The surface in question is a patchwork of loops, strands and helices, where aromatic and aliphatic side chains lie among polar and charged ones. It belongs to a pyridoxamine 5'-phosphate oxidase N-terminal domain-containing protein from Marinococcus, and the binder designed to cover it is a helical minibinder of 91 residues. Every structure and outcome here is an in silico prediction, with binding judged from a model's rating of the interface and never measured.

The target sequence: MASRVFDELPEEIVYLLKQEQYVTVSTINQKNSTPDIHAVSWVYASSSRMLRFAVDARASVMKNLRAAPGMAMTVIGGGTTYSIAGRGKILTTEVNGISFPLAIIEVEVVEVKDVMFYGSRMISGPVFEKTYDLEAADELDNKVLEAMKKTQ

The starting binder: RRSRRERFRRLKRRPLNQIEQIIRAIERRDDDDSIREGFNIFLALLELFSEDDFREFAREIKALFNEAIEEYKRDPEEALRKLRRLRRILR

The two are predicted to dock like this:
């Protein structure tokens, strides 16, 4: 039987995360020690062991990551559901050319698990659409993606 | 083909709708993350004002908007008053 636990992202997930993708990010709420879940679309895998995501620098996920770097990300893709355990490091809270304070978090991948329930496979990934303006959304998304690629 | 006035009116339509949604979100006491995402959408919509005169207008609106939301958590009623004033300006 194939292993369900890996120490790096599968190749097809690295490819999937080269562009905007619906994912969830879970971080530790310090008030009650329970996980928070945040839906994120600005994600970028720089390698099989390193990925990035972006949020507003004032989002609640930032408070949680400052207190504790342990986090998880869920990716629905590759015919399954992956749980990515990692450690988040805040690279910046400000990006030139973006009208609001944007944070970029780098995630060191610790463990990847195929967590799909037995006897099933995922036949399609999540699909979403922008509800405001496609040109404004495309322009912002491109700026954020470029920032995630270029931030040291 | 389209008059300058018509293009300006079209550009204002979505920011006007967005500021209305922001006002309602603050009145409902939606969570901070959701409200701030609404702010970011408004700012993103203002980037569509690319012609010289429109860009100057958008810069002024952005300044007023940032002032209105600066302390929205501490003083939501003051933020709402400023946002409602900004809504009238956008009309």

The starting binder has no reliably predicted position on the target. Each variant is made from the best design so far, the parent sequence, and compared with it. All mutations are in the binder.

What happens with Q18E, which turns an amide into an acid in helix 1? The variant is predicted to bind worse. Neither it nor the parent sequence settles into a trustworthy pose, so there are no contacts to explain the difference. Q18 stays.

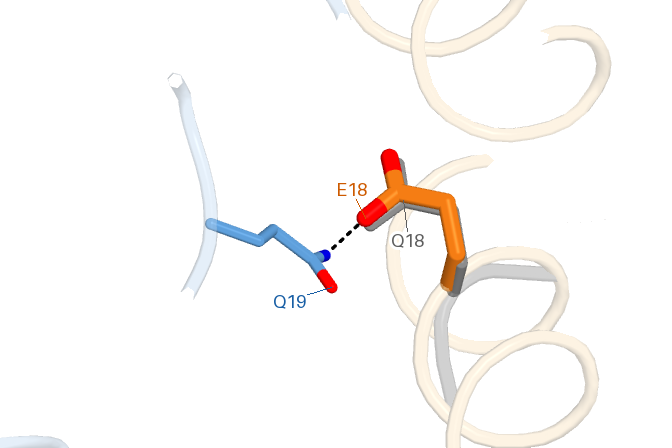
Q18E and the target's Q19, with the old binder laid onto the new pose; in the close-ups the old side chain is gray, the new one orange and the target's residues blue. Only one of the repeated predictions is pictured each time, with dashes for its possible hydrogen bonds; only those that persist from model to model count as bonds in the text.

What about N17R+N40V+L43Y, with one mutation in helix 1 and two in helix 2? The predicted effect is positive. A defined pose now appears, in which V40 rests against the target's F100 and Y43 against its S99 and F100, while R17 has no lasting contact. A branched hydrocarbon and an aromatic ring are both natural neighbors for a phenylalanine, which suggests that helix 2 has found a nonpolar foothold. The mutations arrive together, however, so none can take the credit alone. This becomes the parent sequence.

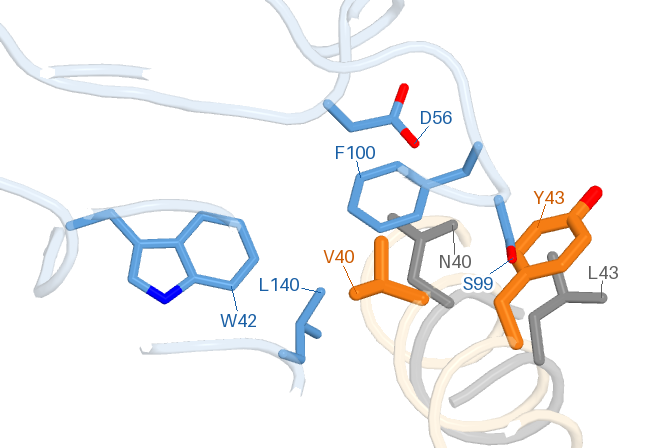
N40V+L43Y, shown with the target's W42, D56, S99, F100 and L140.

How does I41A, which shortens a side chain in helix 2, compare? It is predicted to weaken binding greatly. I41 lies against the ring of the target's Y132, and with alanine there the binder can no longer be placed with confidence. A lone methyl group probably offers the ring too little surface. I41 is retained.

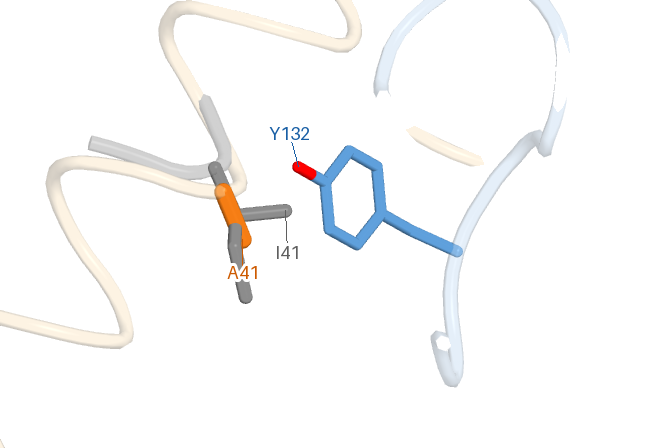
I41A, shown with the target's Y132.

And I41P, at the same position? This variant is superior by the score. Proline keeps the contact with the target's Y132. The binder's A44 now touches that tyrosine too, and its R14 forms a hydrogen bond to the tyrosine's backbone, although the binder's D33 loses a hydrogen bond to the target's H38. Proline usually strains a helix, but its ring stacks well on aromatic side chains. It plausibly supplies the surface that alanine lacks while letting its neighbors come closer than isoleucine does. P41 is carried forward.

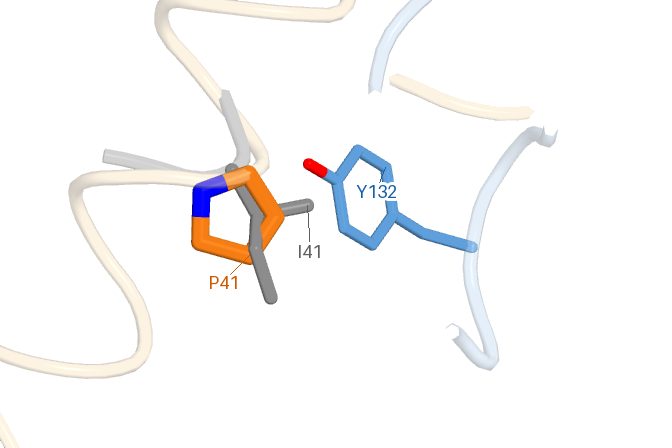
I41P, shown with the target's Y132.

What does Y43W do, exchanging one aromatic residue of helix 2 for another? The predicted effect is strongly negative. Y43 sits against the target's F100, whereas the tryptophan variant has no dependable pose. The likely reading is that this site has room for a single ring but cannot accommodate the broader indole. The parent sequence keeps Y43.

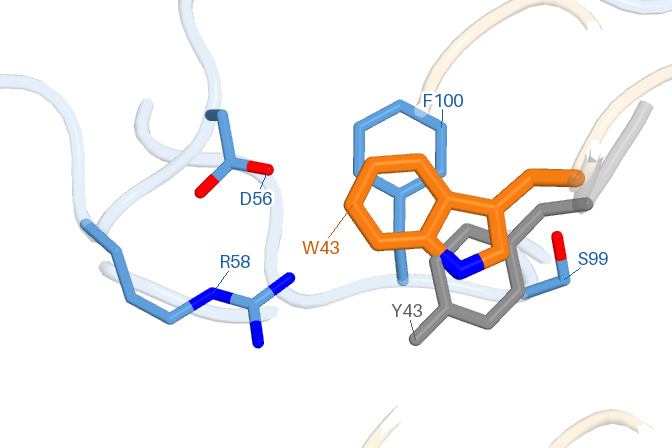
Y43W, shown with the target's D56, R58, S99 and F100.

Where does R36Y, earlier in helix 2, leave us? The mutation is computed to be favorable. The binder's R36 presses against the target's R58, bringing two positive charges close together. Tyrosine preserves the contact without the charge, and an aromatic face is a good partner for the flat guanidinium group of arginine. Relief of repulsion and better stacking may both contribute. Y36 joins the parent sequence.

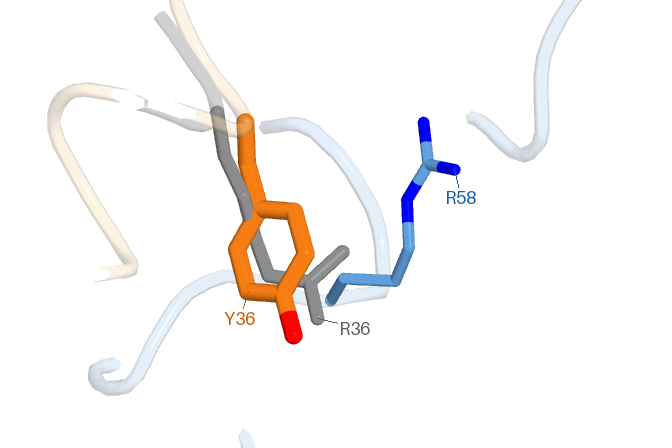
R36Y, shown with the target's R58.

What of F39E, one turn further along the helix? This variant is predicted to bind far worse. F39 only grazes the target's R58, and although a glutamate might be expected to pair with that arginine, the pose becomes uncertain altogether. So light a contact hardly explains so large a loss. The phenylalanine may also support the binder's own helical packing, a job that a charged side chain would do poorly. F39 remains.

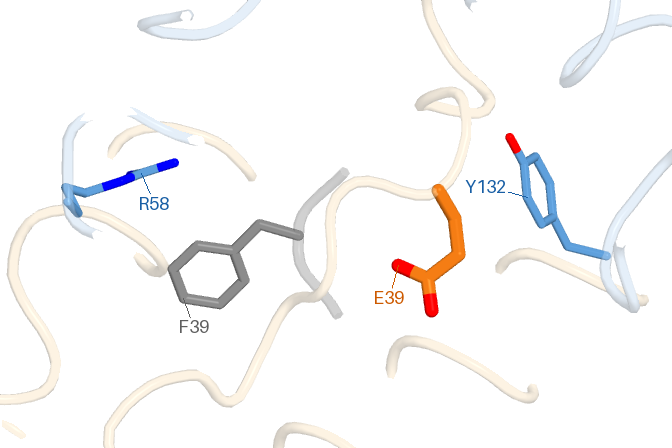
F39E, shown with the target's R58 and Y132, with the variant laid onto the earlier design's pose.

How does the binder respond to Y43F, which removes a hydroxyl group? Predicted binding is about the same. Phenylalanine lies against the target's S99 and F100 just as tyrosine does. Elsewhere, the binder's E37 gains a hydrogen bond to the target's H38, and its R14 stops leaning on the target's Y132. Taken with the tryptophan result, this suggests that ring size matters at position 43 and the hydroxyl matters little. The parent sequence is unchanged.

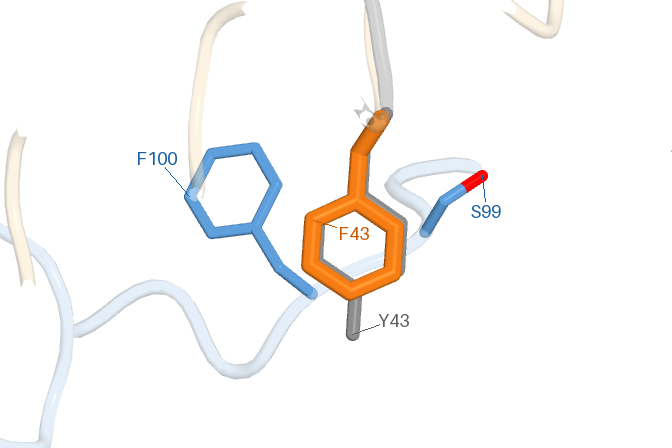
Y43F, shown with the target's S99 and F100.

What comes of P41L+L48K+I69V, two mutations in helix 2 and one in helix 3? The combination is computed to be highly unfavorable. L41 still meets the target's Y132, and V69, like I69, only skims its R58. L48 had nestled against the target's E135 and A136, whereas K48 lies against its D133 and forms salt bridges with D133 and E135. The binder's D33 and V40 also pick up contacts with the target's A59 and D56, respectively.

Against those gains, the binder's R14 and A44 both lose hold of the target's Y132, including the backbone hydrogen bond that appeared with proline. The new salt bridges may fail to make up for the looser fit around that tyrosine, but the loss cannot be assigned to any one mutation. None of the three is kept.

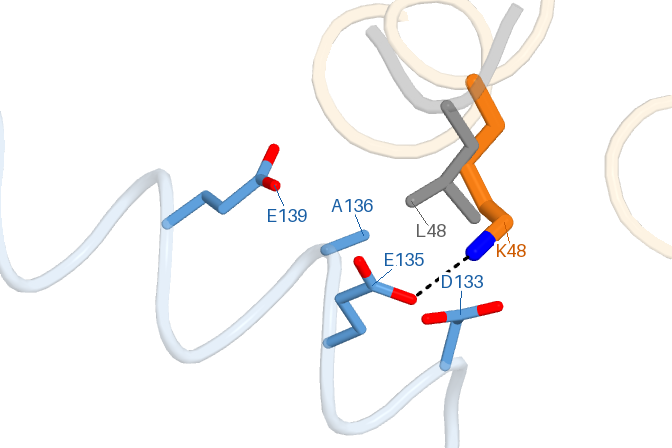
L48K, shown with the target's D133, E135, A136 and E139.

What is the effect of S50K, in the loop after helix 2? It is predicted to strengthen binding. Serine makes no persistent contact with the target, but the longer, positively charged lysine reaches the target's E139 and forms a salt bridge. The gain probably comes from adding a charge pair where there is no existing contact to give up. This variant becomes the parent sequence.

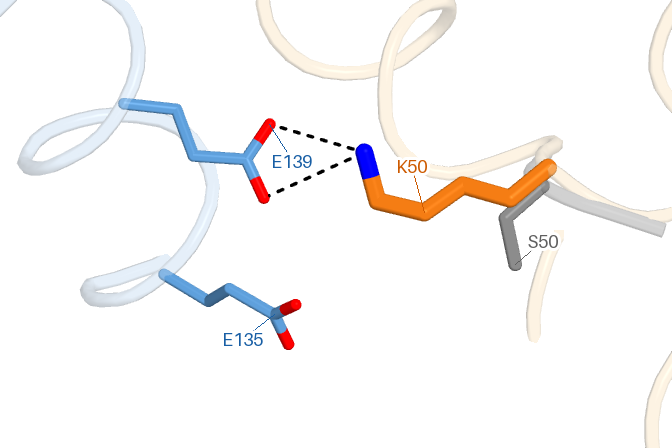
S50K, shown with the target's E135 and E139.

What if V40A trims a side chain in the middle of helix 2? The predicted effect is neutral. Alanine still touches the target's F100, and the binder's L45 gains a contact with the target's A136. Position 40 apparently sits close enough for a methyl group to serve, in contrast to its neighbor at 41. With no clear gain, V40 stays.

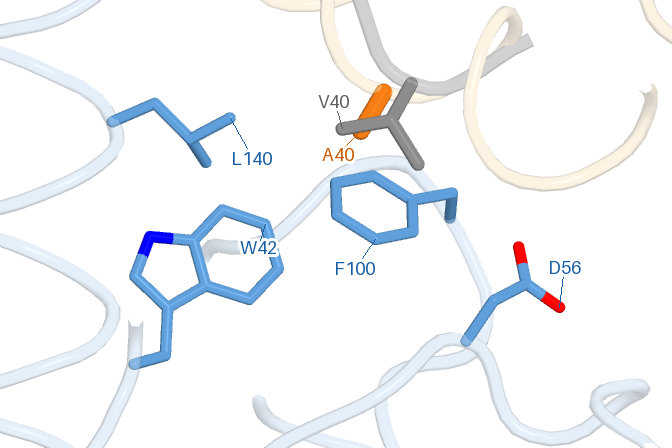
V40A, shown with the target's W42, D56, F100 and L140.

How does K62D, a charge reversal in helix 3, fare? It is far inferior by the score. Lysine and aspartate each just brush the target's S99, so the contacts do not account for the drop. Aspartate is a poor helix former and could upset the binder's own charge pairing, but that is conjecture. K62 is retained.

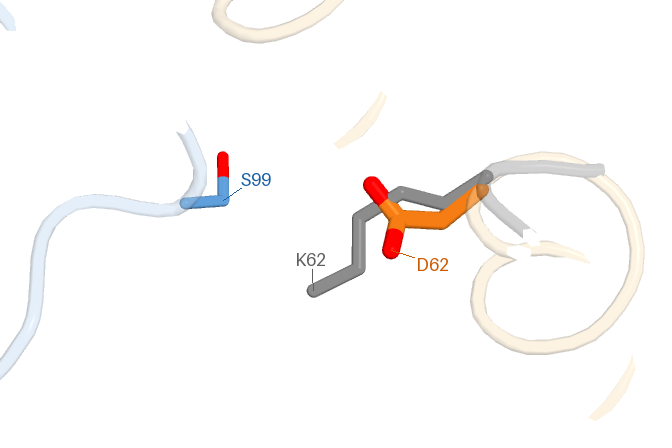
K62D, shown with the target's S99.

And R4Y, near the start of helix 1? The variant is predicted to bind about as well as the parent sequence. Neither side chain has a regular partner on the target. The same substitution helps at position 36, presumably because there it faces a target arginine. R4 is left in place.

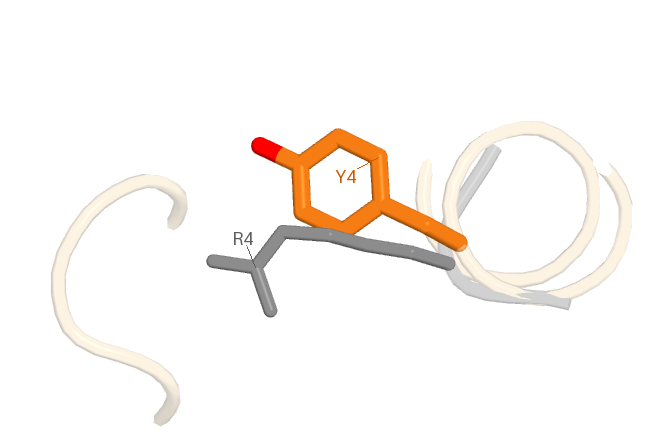
R4Y, with no target residue close enough to be drawn.

What does L86I bring to helix 4? The computed effect is negligible. Leucine and isoleucine are nonpolar isomers, and neither engages the target consistently from this position, so the interface has little reason to change. The parent sequence keeps L86.

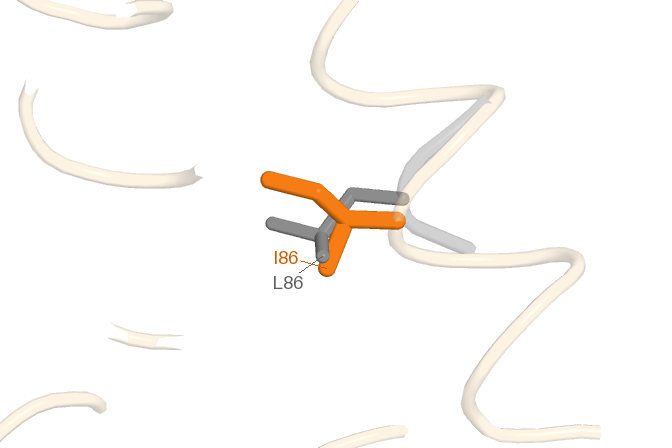
L86I, with no target residue close enough to be drawn.

What follows from L45S, which puts a small polar residue into helix 2? It is predicted to weaken binding. L45 covers the target's Y132 and D133, while serine makes only a glancing contact with its A136. The binder's A44 also parts from the target's Y132, and its Y43 from S99. In exchange, the binder's L48 meets the target's D133, and its K62 settles against the target's S99 with a hydrogen bond to that residue's backbone. These additions seem not to replace the nonpolar cover over the tyrosine, and L45 is kept.

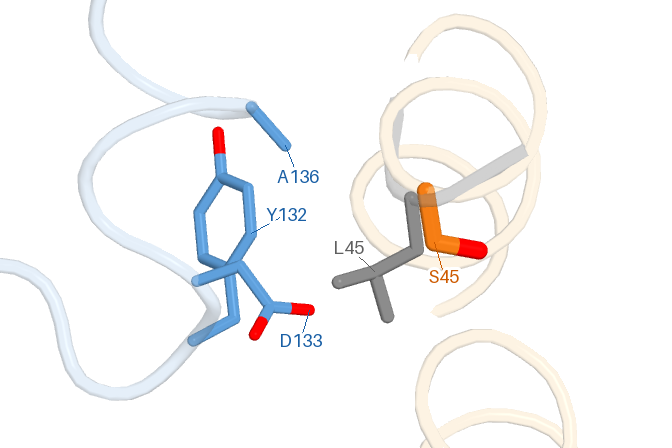
L45S, shown with the target's Y132, D133 and A136.

The best design overall is therefore the one reached with S50K, carrying N17R+R36Y+N40V+I41P+L43Y+S50K. It is predicted to bind far better than the starting binder, and its interface is modelled with confidence.

Its sequence: RRSRRERFRRLKRRPLRQIEQIIRAIERRDDDDSIYEGFVPFYALLELFKEDDFREFAREIKALFNEAIEEYKRDPEEALRKLRRLRRILR

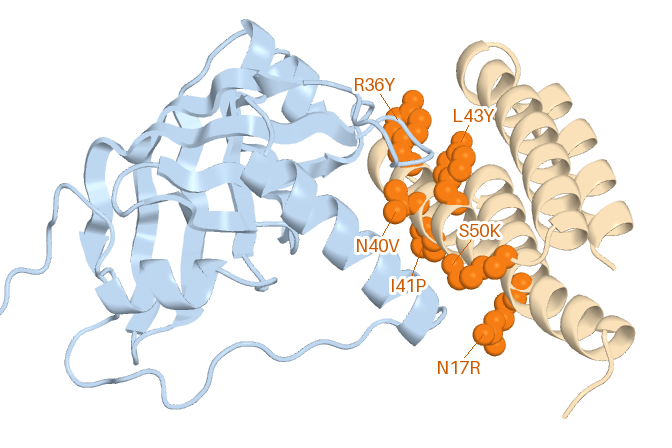
The whole final complex, with the target pale blue, the binder pale orange and the side chains that differ from the start as orange spheres.

What, then, does this target want from a binder? The predictions favor a largely nonpolar face on helix 2, spanning the target's Y132, F100 and R58. Around Y132 they favor proline at binder position 41 and leucine at 45, alongside A44, which also touches the target's A136 and L140. The binder's L48 extends that face over the target's E135 and A136. Against F100, they favor valine or alanine at position 40 and a single aromatic ring, tyrosine or phenylalanine, at 43. Beside R58, they favor tyrosine at position 36 and phenylalanine at 39.

Polar contacts complete the modelled interface. The binder's K50 pairs with the target's E139, its R14 with D133 and its E47 with K143, while its D33 hydrogen-bonds to the target's S60. Of these binder positions, only 50 is tested by mutation, and it favors lysine over serine.

The predictions argue against shrinking the side chains at 41 and 45, putting tryptophan at 43, facing the target's R58 with arginine at 36, and placing an acid at 39 or 62. They also caution against counting on new salt bridges when the fit around the target's Y132 is lost along the way.